# Substitutions in a minibinder against an XRE family transcriptional regulator

The target is a bacterial transcriptional regulator of the XRE family.

Target sequence: MKATLIVIQNQADHEAAKALVGKLIQSSDAADRARMVAQSRLIEAYERTRWPRKAPPLPDLLSYLVEQHGLTRADLVPLLGTASRVSEVMSGKRELSMTMVKRLRERFHIPADLLISASESVAA

Starting minibinder, the first template: MEKVLKEIKEFVKKQKNDISLEIVEEIEELAKNASEPIKISVEFQIIYILHNKEYFKKNPVTLAFNLWLILQEVKKAQ

Computed backbone of the complex, before any changes:
């Protein structure tokens, strides 16, 4: 069964769509959940054009990973190349190469798009 | 994990966003036994939310939805 969705073209549509999701997010019904997910994606698309969100800076993500998962900066050397490159990446002076992204993804299972966005967020 | 969960709980409590708080508490319970990749995924998604607090304060339904997605990921991994 196909559910009706609110196409969002203005603020009134946006408010109506948010009200719909607010009702559906509490439902355990599979059709309601599917409708909630679809409507929420439309809401996010509208909001992204008006309120851009930013990826966290890569140094913050990597520092968290090192601090919270029992790692050292030396553990990043096989992934980023040299101690100098680790330092540059951790300070925001160097963007990730695609090789570095691949290695980080493989070692820590981090989505590549997050790594790329976070690396670009640091670059001026 | 404990650090980001504490911060996101504080954030959603300050917003008086009861639906989001309930979701975060369920994430906390289920993620305790999650694999390392799932824990990292949850942590980074929460960090993303915390990096964009002003956006999520203005958009509490989107906050609840983003937290709901994290919860579904944890549930699927069980």
């Amino acid at each position: 069964m196909k559910a009706t969705l609110i196409v969002i073209q203005n603020q009134a549509d946006h408010e109506a769509a948010k009200a719909l999701v607010g009702k559906l997010i509490q439902s355990s019904d599979a059709a309601d959940r599917a409708r909630m997910v679809a409507q929420s994606r439309l809401i996010e698309a509208y909001e992204r054009t008006r309120w851009p969100r930013k990826a966290p800076p890569l140094p913050d993500l990597l520092s968290y990973l090192v601090e919270q998962h029992g790692l050292t900066r030396a553990d990043l050397v096989p992934l980023l190349g040299t101690a100098s490159r680790v330092s540059e990446v951790m300070s925001g002076k160097r963007e990730l190469s695609m090789t570095m992204v691949k290695r980080l993804r493989e070692r820590f299972h981090i989505p590549a798009d997050l790594l790329i966005s976070a690396s670009e967020s640091v670059a001026a | 994990m404990e650090k980001v969960l504490k911060e996101i709980k504080e954030f959603v409590k300050k917003q008086k966003n009861d639906i989001s708080l309930e979701i975060v508490e369920e994430i906390e319970e289920l993620a305790k036994n999650a694999s390392e990749p799932i824990k990292i995924s949850v942590e980074f998604q929460i960090i993303y939310i915390l990096h964009n607090k002003e956006y999520f304060k203005k958009n509490p339904v989107t906050l609840a939805f983003n937290l709901w997605l994290i919860l579904q990921e944890v549930k699927k991994a069980q």

All structures and binding outcomes here are computed predictions, and none has been checked by experiment.

## Variant 1: H51V

As far as predicted binding goes, H51V is neutral. In helix 3 of the binder, H51 rests against target K54 and P56. The smaller valine keeps only P56, while binder Y55 gains a hydrogen bond to target R53 and binder Y48 loses contact with target A55. These changes may offset one another. The template stays as it is.

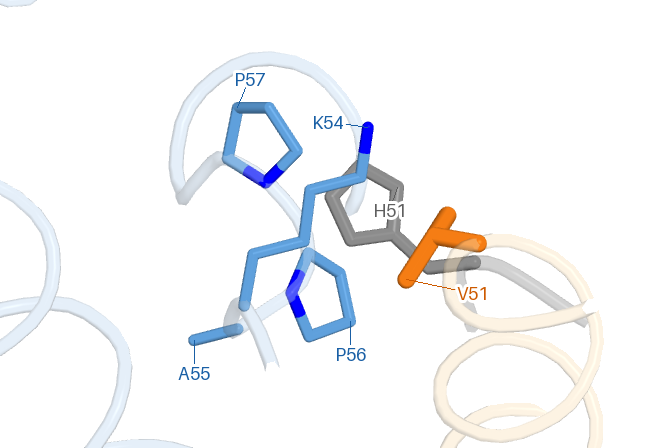
H51V beside target K54, A55, P56 and P57, with the old side chain in gray, the new one in orange and target residues in blue. Throughout, dashed lines are the polar contacts of just the one model drawn; the discussion ignores those that don't recur across predictions.

## Variant 2: E43G

Binding is modelled for E43G, which helps it. Binder E43, in helix 3, lies against target Y64 and H69 and hydrogen-bonds to both. Glycine only grazes Y64, but the binder backbone forms new hydrogen bonds, from M1 to target Q68 and from K39 to target Y64. Removing the side chain may let the helix settle more favorably and avoid the cost of partly burying a charge. E43G is carried forward in the template.

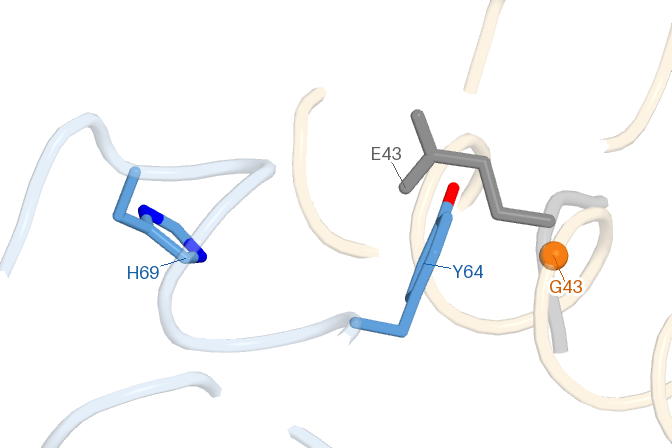
E43G with target Y64 and H69.

## Variant 3: I47N

For binding to the target, I47N is predicted to be very harmful. Binder I47, a turn further along helix 3, makes nonpolar contact with target L61 and Y64. Asparagine leaves both and merely brushes target P56. Binder V4 and K39 also lose their contacts with target Y64, and binder I40 parts from target L65. A short polar amide is probably a poor match for this hydrophobic surface. The template keeps I47.

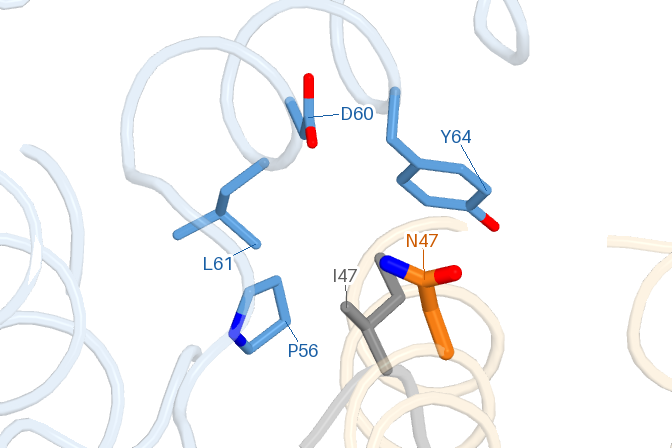
I47N among target P56, D60, L61 and Y64.

## Variant 4: I40V

In terms of computed binding, I40V is neutral. In helix 3, binder I40 touches target L65, H69, F108 and I110. Valine, shorter by a carbon, retains L65 and I110 but no longer reaches the rings of H69 and F108. The remaining hydrophobic contact appears sufficient to match isoleucine. The substitution is not adopted.

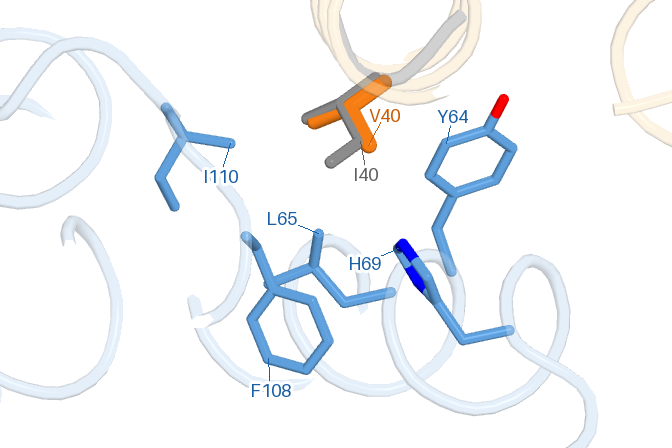
I40V with target Y64, L65, H69, F108 and I110.

## Variant 5: F44E

Binding is computed for F44E, which hurts it badly. The ring of binder F44 extends from helix 3 into a patch formed by target L61, Y64, L65, I110 and L114. Glutamate keeps only L114, and neighboring binder I47 loses target L61. The likely cost is twofold: a broad nonpolar contact disappears, and a carboxylate faces hydrophobic side chains. A new salt bridge between binder K3 and target E67 does not make up for it, and F44 stays.

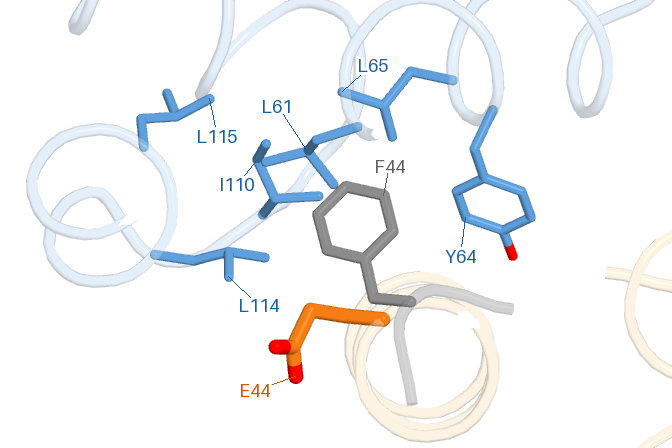
F44E facing target L61, Y64, L65, I110, L114 and L115.

## Variant 6: N66H

For modelled binding to the target, N66H is inconsequential. Binder N66, in helix 5, hydrogen-bonds to target E44. Histidine preserves that bond and also leans against the glutamate. Both side chains can donate to a carboxylate, which may be why they are interchangeable here. The template retains N66.

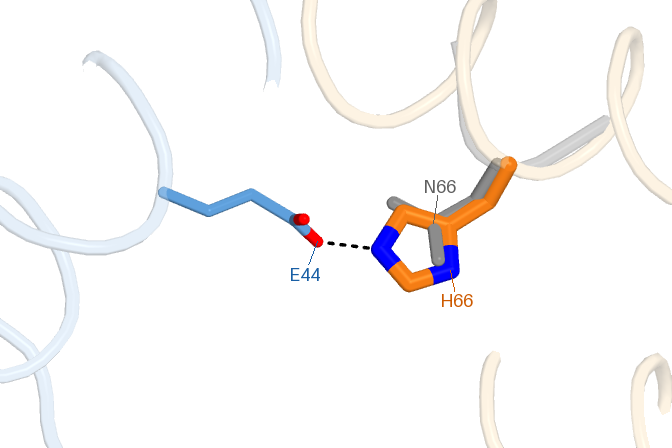
N66H next to target E44.

## Variant 7: H51M

As far as predicted binding goes, H51M is detrimental. In the current template, binder H51 lies along target K54, P56 and P57, whereas methionine meets only P56. Elsewhere, binder I40 loses target I110, although binder E36 gains a hydrogen bond to target H69 and binder I47 reaches target P56. A flexible chain may fit this target loop less well than a ring, but valine also kept only P56 without a penalty, so the contacts do not settle the cause. H51 stays.

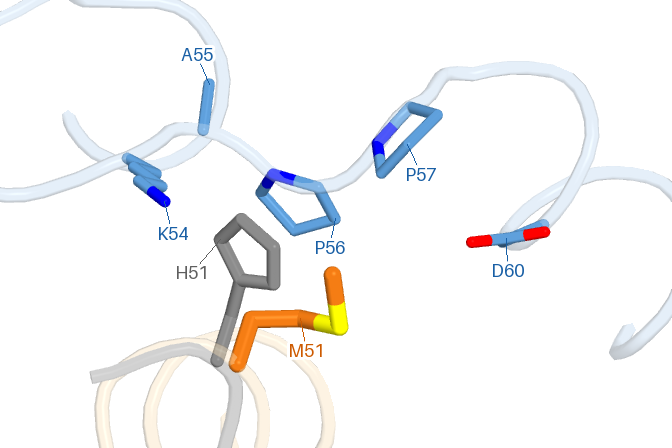
H51M alongside target K54, A55, P56, P57 and D60.

## Variant 8: N59I

Binding is modelled for N59I, which neither helps nor hurts it. Binder N59 sits in the loop between helices 4 and 5, against target E47. Isoleucine keeps that contact and adds target W51. The extra nonpolar contact brings no evident benefit, perhaps because it also places a hydrocarbon beside a charged group. The template is unchanged.

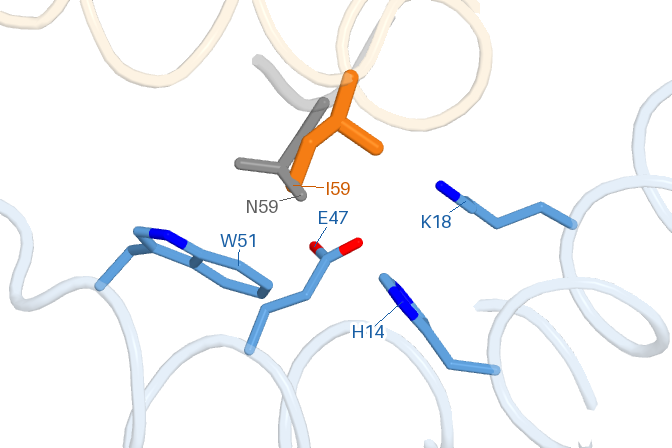
N59I with target H14, K18, E47 and W51.

## Variant 9: I40W

For binding to the target, I40W is predicted to be beneficial. Like isoleucine, tryptophan contacts target L65, H69 and F108, but it exchanges target I110 for H109. Its broad indole ring may cover this partly aromatic surface better.

The binder's N-terminus also gains backbone hydrogen bonds, from M1 to target H69 and from K3 to target Q68, so some of the benefit may be indirect. It comes even though binder F44 loses target L114 and binder H51 loses target P57. The template now carries I40W and E43G.

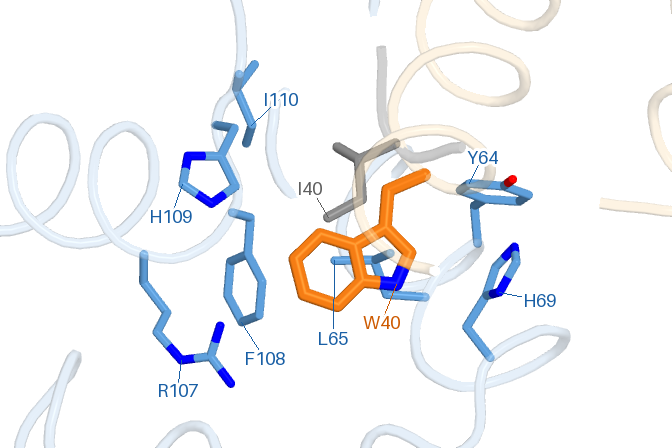
I40W among target Y64, L65, H69, R107, F108, H109 and I110.

## Variant 10: I47A

In terms of computed binding, I47A is strongly detrimental. Binder I47 now fits against target P56, L61 and Y64, while alanine makes no lasting contact with the target. The N-terminal hydrogen bonds that arrived with I40W also disappear. Since nonpolar alanine and polar asparagine both fare badly, this position seems to need hydrophobic bulk that reaches L61 and Y64. The template keeps I47.

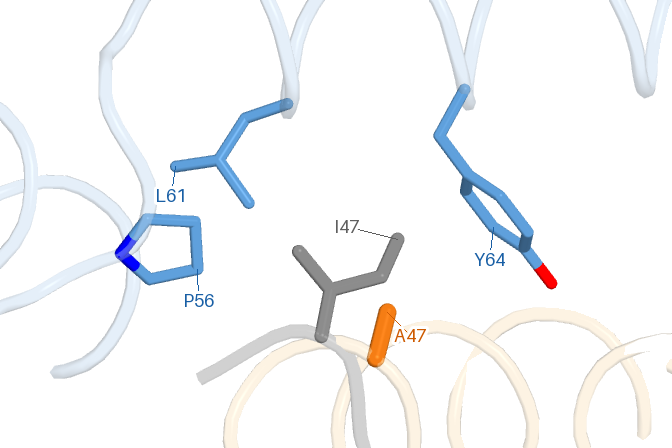
I47A with target P56, L61 and Y64.

## Variant 11: N52E

Binding is computed for N52E, which hurts it severely. In the loop after helix 3, binder N52 rests against target R53 and hydrogen-bonds to the backbone of target K54. Glutamate forms a salt bridge with R53 but gives up the backbone bond. Hydrogen bonds from binder M1 and E36 to target H69, and from binder K3 to target Q68, also go. An amide can donate a hydrogen bond where a carboxylate cannot, and that link may position the binder better than charge pairing does. N52 stays.

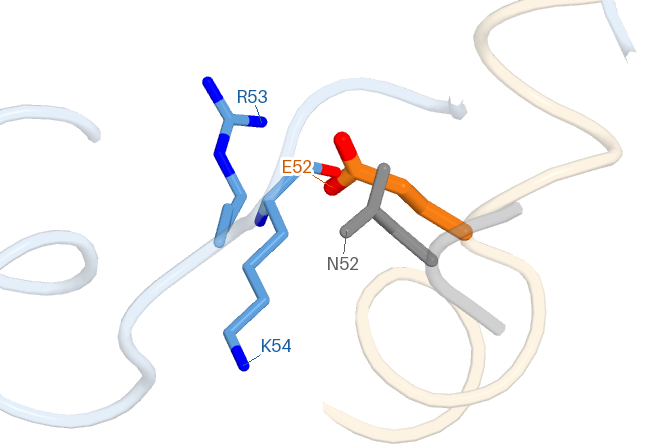
N52E beside target R53 and K54.

## Variant 12: H51L

For modelled binding to the target, H51L is very harmful. Binder H51 touches target K54 and P56, and leucine trades K54 for target Y64. The binder's N-terminal contacts rearrange too: V4 moves from target Y64 to Q68, while M1 and K3 lose their backbone bonds to Q68. This wider disturbance may contribute, since losing K54 alone does not distinguish leucine from the tolerated valine. The template is unchanged.

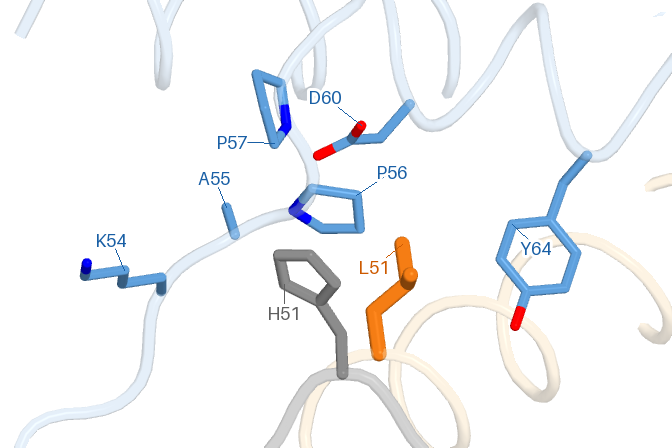
H51L with target K54, A55, P56, P57, D60 and Y64.

## Variant 13: H51Q

As far as predicted binding goes, H51Q is strongly detrimental. Glutamine keeps histidine's contact with target P56 and loses K54. Backbone hydrogen bonds also vanish between binder M1 and target H69, binder K3 and target Q68, and binder K39 and target Y64. Polar glutamine and nonpolar leucine both do poorly, so polarity alone does not explain the position, and the overall seating of the binder may matter more. H51 is retained.

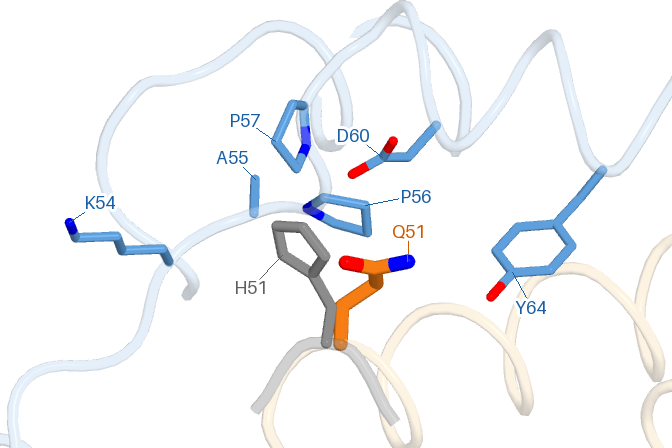
H51Q near target K54, A55, P56, P57, D60 and Y64.

## Variant 14: E22N

Binding is modelled for E22N, which leaves it about the same. Neither glutamate nor asparagine at this site in binder helix 2 makes a persistent target contact, which probably explains why removing the charge matters little. New contacts from binder Y48 to target R53 and from binder K58 to target W51 bring no clear gain. The template keeps E22.

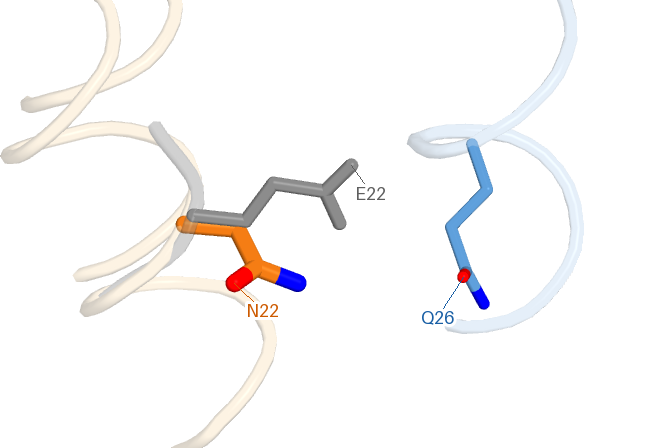
E22N with target Q26.

## Variant 15: G43E

For binding to the target, G43E is predicted to be very harmful. Where glycine only skims target Y64, the restored glutamate again hydrogen-bonds to target Y64 and H69. However, binder M1 loses its backbone bonds to target Q68 and H69, and binder K3 loses its bond to Q68. Glycine is thus favored over glutamate with either isoleucine or tryptophan at binder position 40, suggesting that glutamate's own bonds come at the expense of the surrounding fit. G43 stays.

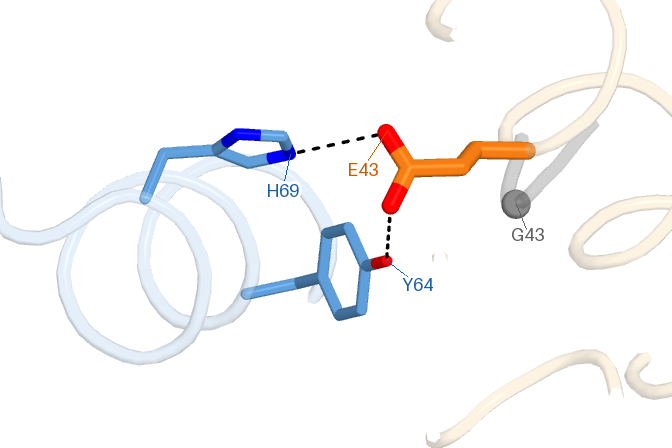
G43E beside target Y64 and H69.

## Variant 16: H51W

In terms of computed binding, H51W is neutral. Tryptophan preserves histidine's contacts with target K54 and P56, adds P57 and hydrogen-bonds to the backbone of target A55. Target R53 switches its hydrogen bond from binder Y55 to binder Y48. A flat ring may suit this target loop, although the added contacts yield no advantage over histidine. The template is unchanged.

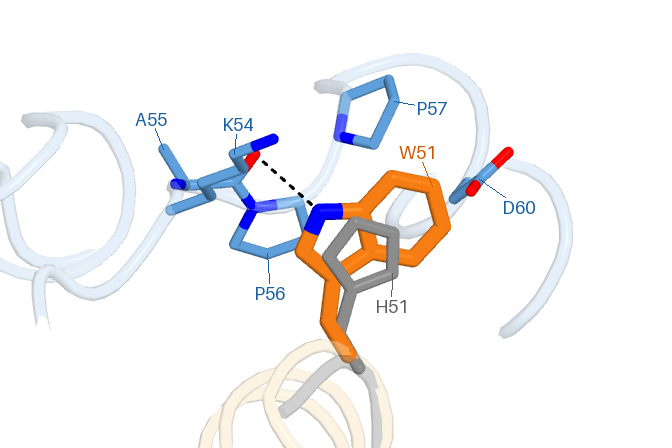
H51W alongside target K54, A55, P56, P57 and D60.

## The final design

The best design carries I40W and E43G. It is predicted to bind far better than the starting minibinder, and its interface is modelled with confidence.

Final sequence: MEKVLKEIKEFVKKQKNDISLEIVEEIEELAKNASEPIKWSVGFQIIYILHNKEYFKKNPVTLAFNLWLILQEVKKAQ

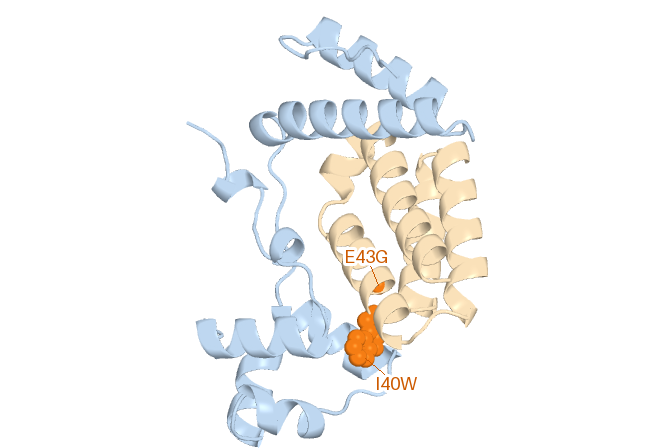
The whole final complex, with the target in pale blue, the binder in pale orange and the substituted positions, W40 and G43, as orange spheres.

## What this target wants from a binder

The predictions favor a hydrophobic face on binder helix 3, with F44 and I47 covering the patch around target L61, Y64 and L65. Tryptophan is preferred to isoleucine at binder position 40, beside target F108 and H109. At position 43, glycine is preferred to glutamate, apparently allowing better backbone contacts with target Y64, Q68 and H69.

Along the target loop from R53 to P57, the models favor the amide of binder N52 for its backbone hydrogen bond. Binder position 51 accepts histidine or tryptophan, and valine is tolerated in the starting design. Position 66 accepts either asparagine or histidine as a partner for target E44. The rest of the modelled interface includes binder F65 and W68 against target M36 and V37, and binder Y55 and T62 hydrogen-bonded to target E47, though no variant tests their importance.

The predictions argue against glutamate at binder positions 43, 44 and 52, a small or polar residue at 47, and methionine, leucine or glutamine at 51. A new salt bridge or side-chain hydrogen bond is best weighed against the hydrophobic packing and backbone bonds that it displaces.